Engineer: The target is a bacterial zinc finger CHC2-type domain-containing protein: MNEIDLQKLDRTSPIIQVAIELGIKVQGNMAQCFRNAGHPTADATMTLFFDIARNAFFCKTCREVGGSVIDLVSQYRNLSREEAIAWLAHRSEFDMLMRDRYHGKGRKKR

The starting binder is a nanobody: DVQLVESGGGLVQPGGSLRLSCAASESIFRNYPMAWYRQGPGEQRELVAVIYNPETTKYADSVKGRFTISRDNAKNMVYLLMSNLRPEDTAVYYCNRGISGPWGQGTQVTVSS

The two are predicted to dock like this:
């Protein structure tokens, strides 16, 4: 997949929506970090932050998680980069198909 | 290569219920969103329901409140519980992780008195 296709995938994969679809319990733009490594003790504190403008995330405590929405899928589901891209492509197809049903029939989106 | 096998279809009266099953050949599918599609006579295949994780699902408006998608990742199974079936639900039902093929044989659901 070339850089133009990855940019389109990023724009069609809003990171908060993807986080919710992954099963992450998001409150506003924050969540509990899903990695125990780098967190010496269990902590209910919201240390995972989502940057909506950059479509990115990071953990302020462990620094071991973070990056793009592709990295979120890869790190949370323990998938390769290629598998995470496929995961996002499939969810984007579902999102597009569901929008077409809400707007009536016959409209096709790429 | 992953194989998906649909089953559980049949003939049912309006208002009846059916549970469709989708068996995946490989455990990798437990990490992906899964969907049910259907194709009625002379119609294009349409998306019916999606499951992203056990708590996050989406449905087409025509089936919302009547159909329930679920999954059992330990068994590599995806299910579609169909209730209050109507004649317009008559179709071949397919499971898949996206719109692109290859598609399986599907399972026929016929709702008729």

With each chain numbered sequentially, not by an antibody scheme, how does it sit?

Analyst: Every structure and every effect on binding here comes from computation, not experiment. The nanobody lies on a mostly helical surface. Its CDR1 covers target L79, A86, W87 and F94, CDR2 reaches target E21, K25 and D95, and CDR3 makes backbone hydrogen bonds to target H90 and E93. Framework L47 rests against target F94, L97 and M98.

Engineer: What does Y32L+I99P do? Binder Y32 lies against target A86 and W87, while I99 touches target L97 and hydrogen-bonds to E93 through its backbone.

Analyst: Predicted affinity decreases sharply, and no reliable pose emerges. Leucine lacks the aromatic ring and proline has no backbone NH, so either swap could be responsible.

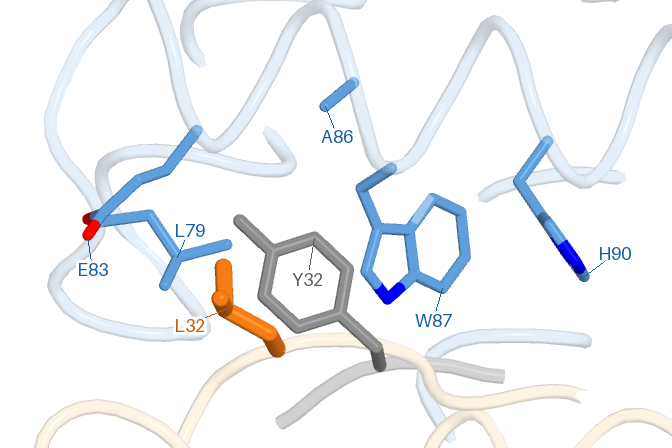
Y32L near target A86 and W87, with the old side chain gray, the new one orange and target residues blue. Here and below, any dashes link polar atoms that lie close in one sampled model; a bond that most other predictions lack is treated as absent in the text.

Engineer: How about Y52W+Y59I? In CDR2, Y52 contacts target E21 and R91, and Y59 only grazes target M98.

Analyst: It comes out far behind the start in the prediction, with no dependable placement. Tryptophan may be too bulky, or isoleucine may disturb the nanobody's own packing.

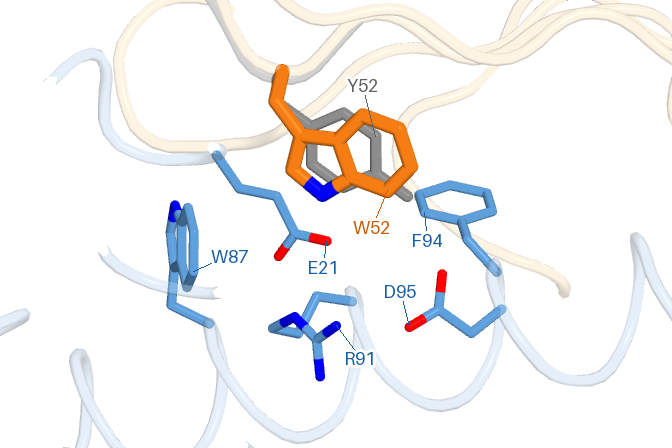
Y52W beside target E21, R91 and F94.

Engineer: And R97N? In CDR3, R97 leans on target H90 as well as making the backbone hydrogen bond.

Analyst: The predicted effect is strongly negative, and the pose is uncertain. Asparagine is probably too short to lie along the histidine ring as arginine can.

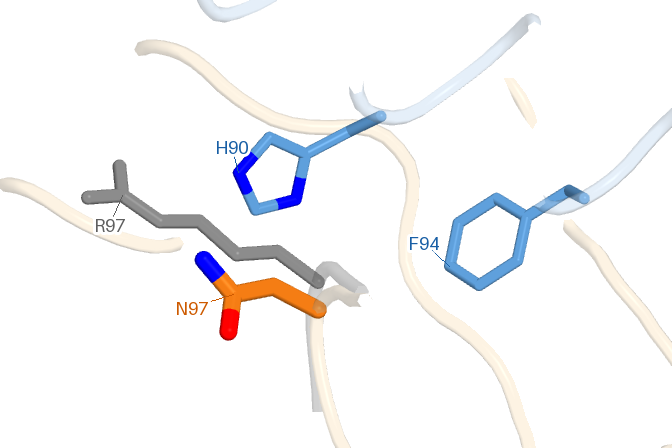
R97N with target H90 and F94.

Engineer: What about Y52F+G98H? Binder Y52 meets target E21 and R91, and G98 in CDR3 just brushes target H90, E93 and F94.

Analyst: The pair is predicted to be very damaging and gives no trustworthy pose. The missing hydroxyl could matter, or histidine could crowd the helix where glycine fits.

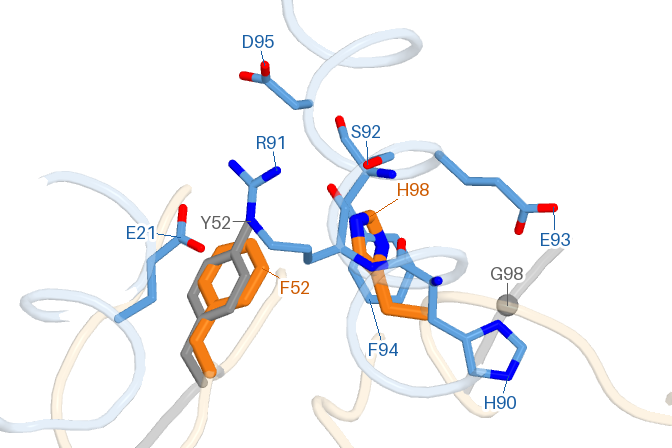
Y52F+G98H laid onto the earlier design's pose, near target E21, H90, E93 and F94.

Engineer: How does Y32F+Y59F fare? Binder Y32 sits on target A86 and W87, and Y59 skims target M98.

Analyst: Predicted affinity increases, making this the running best. F32 keeps those contacts and adds target L79, E83 and H90, while F59 stays marginal and binder I99 loses target L97. Without its hydroxyl, the ring at 32 may settle more fully against the helix, although the two swaps aren't separated.

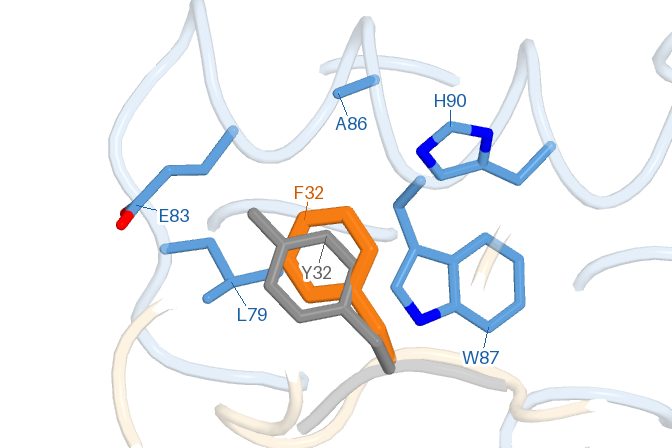
Y32F among target L79, E83, A86, W87 and H90.

Engineer: With both carried forward, what does P33M do? In CDR1, P33 rests on target W87 and F94.

Analyst: It falls far behind the running best in the prediction. Methionine adds contact with target H90 and R91, but backbone hydrogen bonds vanish from binder N31 to target W87 and from binder I99 to target E93. The compact, rigid proline probably helps seat the loops.

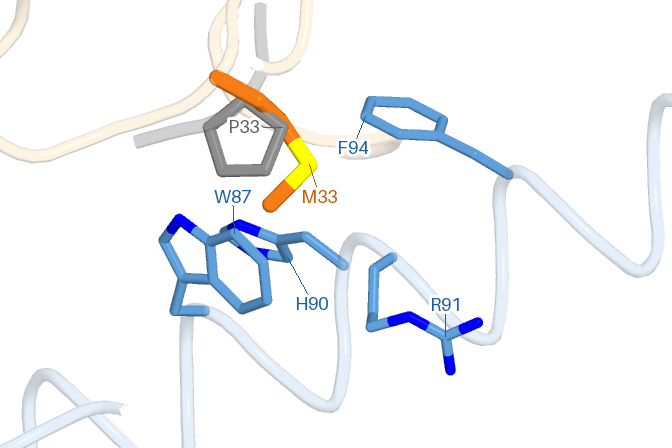
P33M beside target W87, H90, R91 and F94.

Engineer: And P33T, replacing the same proline against target W87 and F94?

Analyst: Predicted affinity decreases steeply, with no reliable pose. Threonine is close to proline in size, which suggests that the ring's shape and backbone restraint matter beyond bulk.

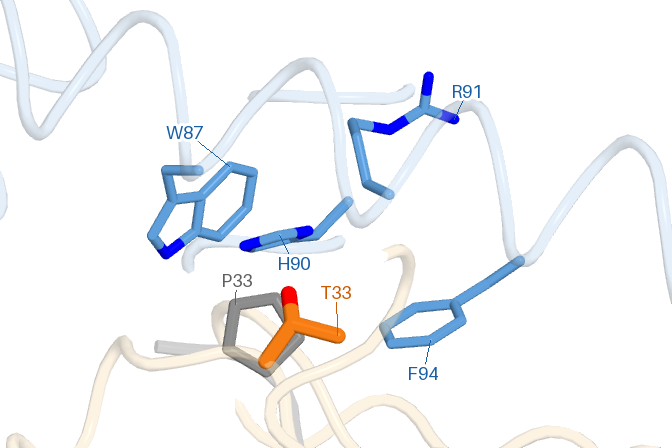
P33T laid onto the earlier design's pose, near target W87 and F94.

Engineer: What happens with F32Y+I99P? Binder F32 touches target L79, E83, A86, W87 and H90, and I99 contacts target E93 with a backbone hydrogen bond.

Analyst: The predicted effect is strongly negative. Tyrosine retains only A86 and W87, and proline touches E93 without the hydrogen bond. Each swap gives something up, so both may contribute.

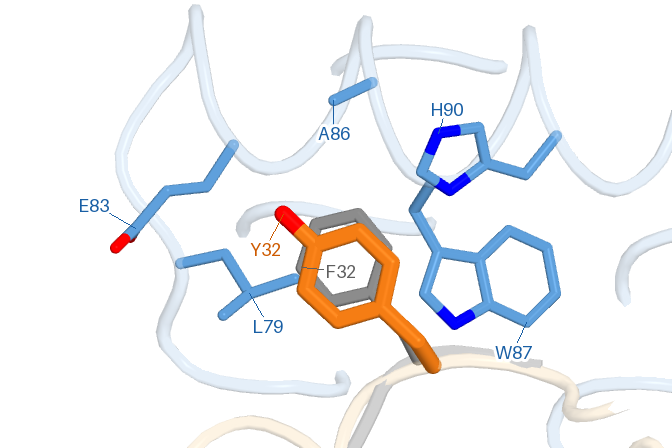
F32Y with target L79, E83, A86, W87 and H90.

Engineer: How about G98A? Binder G98 makes only glancing contact with target H90, E93 and F94.

Analyst: It comes out behind in the prediction. Alanine presses on target H90, and binder I99 regains target L97 but loses its backbone bond to E93. Even a methyl group seems enough to shift CDR3.

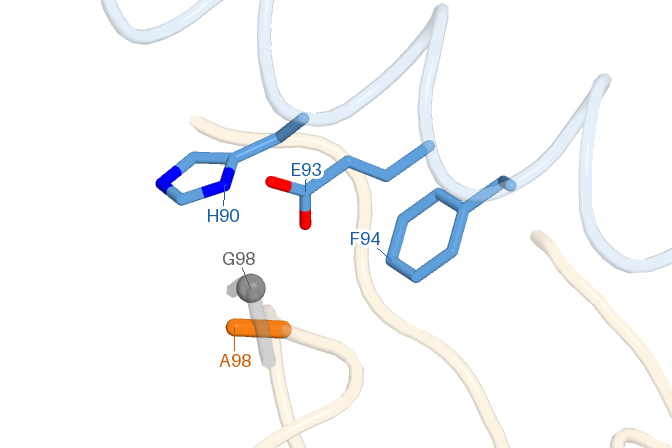
G98A facing target H90, E93 and F94.

Engineer: And Y52R? In the running best, Y52 lies against target E21 and has a backbone hydrogen bond to target R77.

Analyst: That is predicted to be highly damaging, and the placement becomes uncertain. Arginine might seem to suit a glutamate, but target R91 is also nearby, and a flexible cation may be a poor substitute for the flat ring.

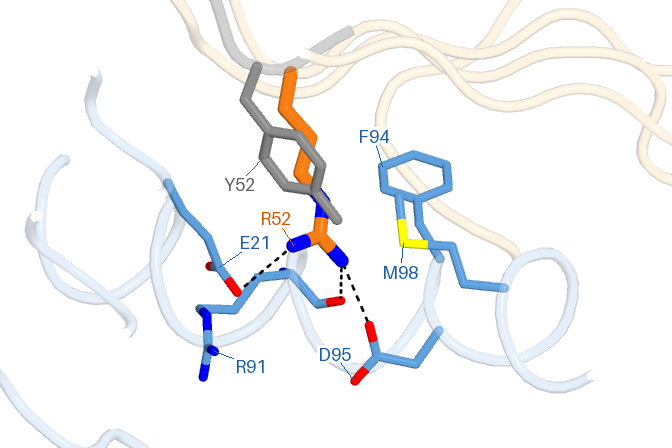
Y52R near target E21, R91 and D95.

Engineer: What does I99R do? Binder I99 touches target E93 and bonds to it through the backbone.

Analyst: It is predicted to be advantageous and joins the running best. Arginine keeps the backbone bond, adds a salt bridge to E93 and reaches target L97. Its charged tip and long hydrocarbon stem probably suit this pairing of an acid and a leucine.

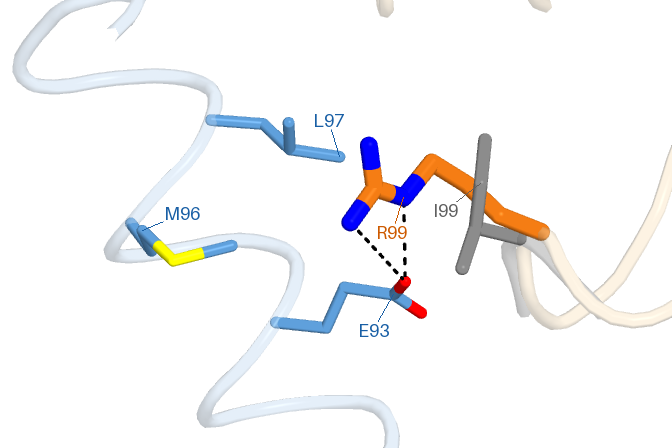
I99R alongside target E93, M96 and L97.

Engineer: On that background, what about R97N? Binder R97 still has its packing and backbone bond with target H90.

Analyst: Predicted affinity decreases greatly. Asparagine keeps the hydrogen bond but loses the packing, which suggests that the long side chain matters in its own right.

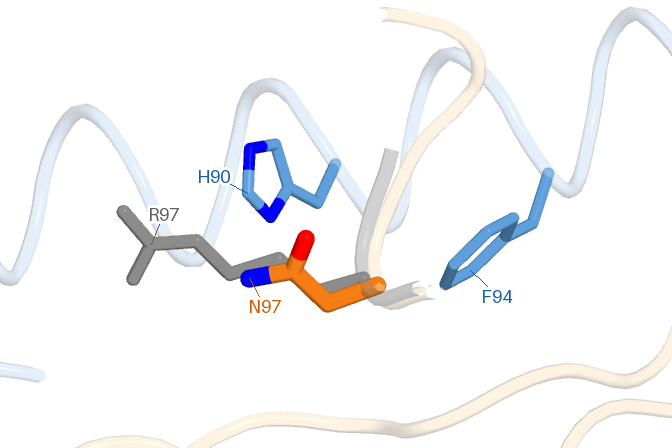
R97N next to target H90 and F94.

Engineer: How does N53Y fare? In CDR2, N53 hydrogen-bonds to the backbone of target I20 and E21.

Analyst: It lands far behind in the prediction, without a dependable pose. A small amide can bond to exposed backbone near a helix end, where tyrosine is probably too large to do the same.

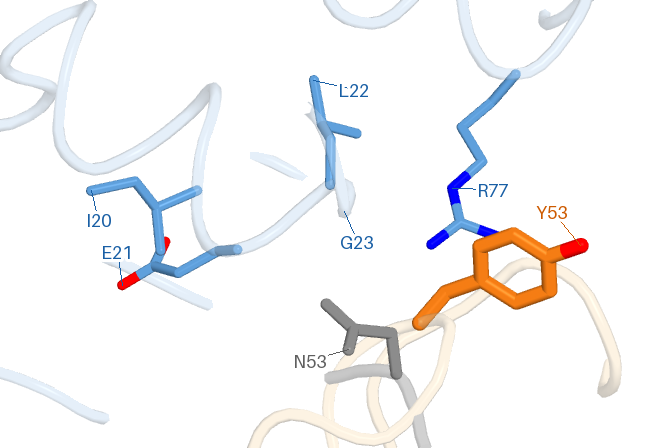
N53Y laid onto the earlier design's pose, near target I20, E21 and G23.

Engineer: And N31E? In CDR1, N31 touches target L79 and makes a backbone hydrogen bond to target W87.

Analyst: The predicted effect is positive, so this becomes the running best. Glutamate keeps both contacts, while binder K58 loses its salt bridge to target E21. The contacts don't explain the gain. Attraction to nearby target R77 is possible, but no salt bridge appears there.

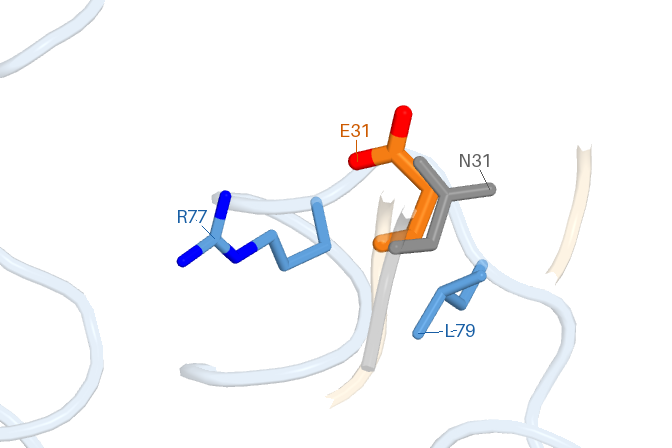
N31E near target R77 and L79.

Engineer: With E31 in place, what does P33T do? Binder P33 now rests on target W87.

Analyst: It is again predicted to be very damaging, with no reliable placement. The apparent need for proline persists in this background.

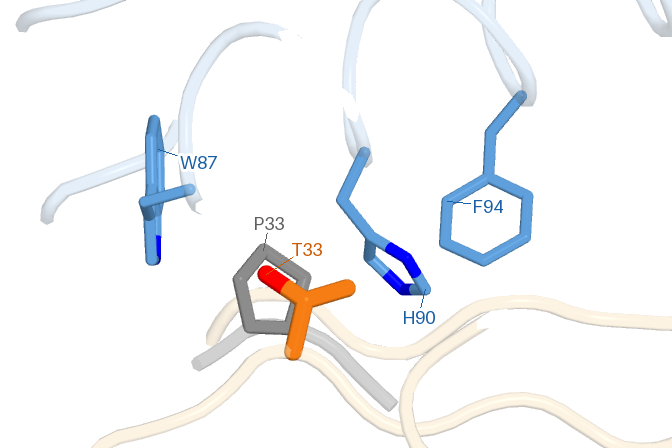
P33T beside target W87, H90 and F94.

Engineer: What about F32I? Binder F32 spans target L79, E83, A86, W87 and H90.

Analyst: Predicted affinity decreases sharply. Isoleucine keeps only H90, and contacts shift elsewhere: binder Y52 trades target F94 for R91, and binder N53 loses its bond to target I20. A short branched chain probably cannot cover the surface that the ring does.

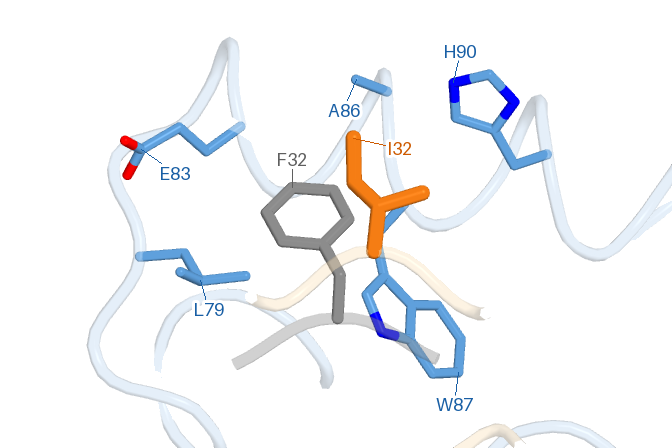
F32I among target L79, E83, A86, W87 and H90.

Engineer: How about R99P? Binder R99 lies against target E93 and L97, holding E93 by a salt bridge and a backbone hydrogen bond.

Analyst: The predicted effect is strongly negative. Proline still touches both residues but loses both polar links, and binder Y52 leaves target F94. The missing charge and backbone NH are the likely cause.

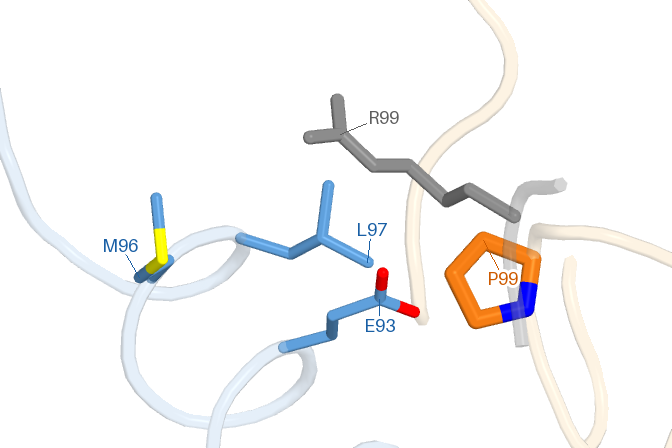
R99P with target E93, M96 and L97.

Engineer: And V50L? In CDR2, V50 sits against target F94.

Analyst: It comes out far behind in the prediction. Leucine still meets F94, but binder Y52 no longer does. The extra carbon may crowd a snug fit around that ring.

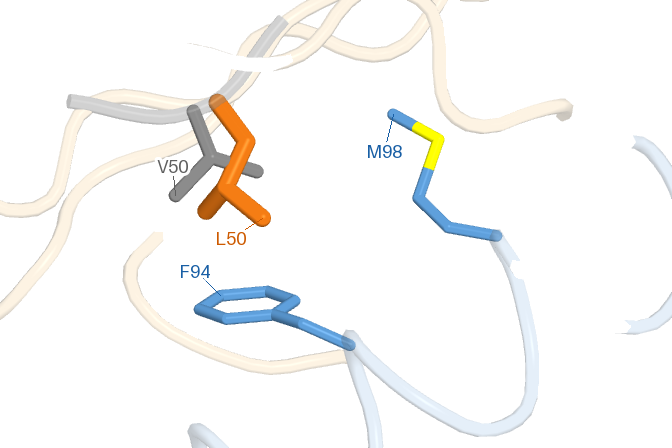
V50L facing target F94 and M98.

Engineer: Which design is best overall?

Analyst: The one carrying N31E+Y32F+Y59F+I99R, whose predicted affinity is far above the start's and whose interface is modelled with confidence: DVQLVESGGGLVQPGGSLRLSCAASESIFREFPMAWYRQGPGEQRELVAVIYNPETTKFADSVKGRFTISRDNAKNMVYLLMSNLRPEDTAVYYCNRGRSGPWGQGTQVTVSS

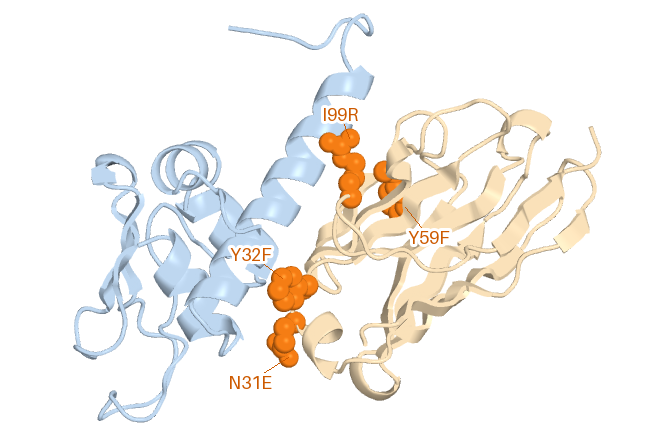
The whole final complex, with the target pale blue, the binder pale orange and side chains that differ from the start as orange spheres.

Engineer: So what does this target want from a binder?

Analyst: The predictions favor a close fit along the target helix bearing W87, H90, E93 and F94. In CDR1, that means phenylalanine at 32 for broad coverage, proline at 33, and glutamate at 31 for reasons that remain unclear. In CDR3, they favor a long arginine at 97 against target H90, glycine at 98, and arginine at 99, offering both charge and a backbone NH to target E93. In CDR2, they favor a small valine at 50 and tyrosine at 52 around target F94, with asparagine at 53 bonding to the backbone of target I20 and E21. Binder F59 is carried along without separate evidence of benefit.

They argue against extra bulk at 50, 53 or 98, an aliphatic residue at 32, replacing proline at 33, arginine at 52, a short side chain at 97 and proline at 99. Added packing is not predicted to pay when it costs the loops their backbone hydrogen bonds.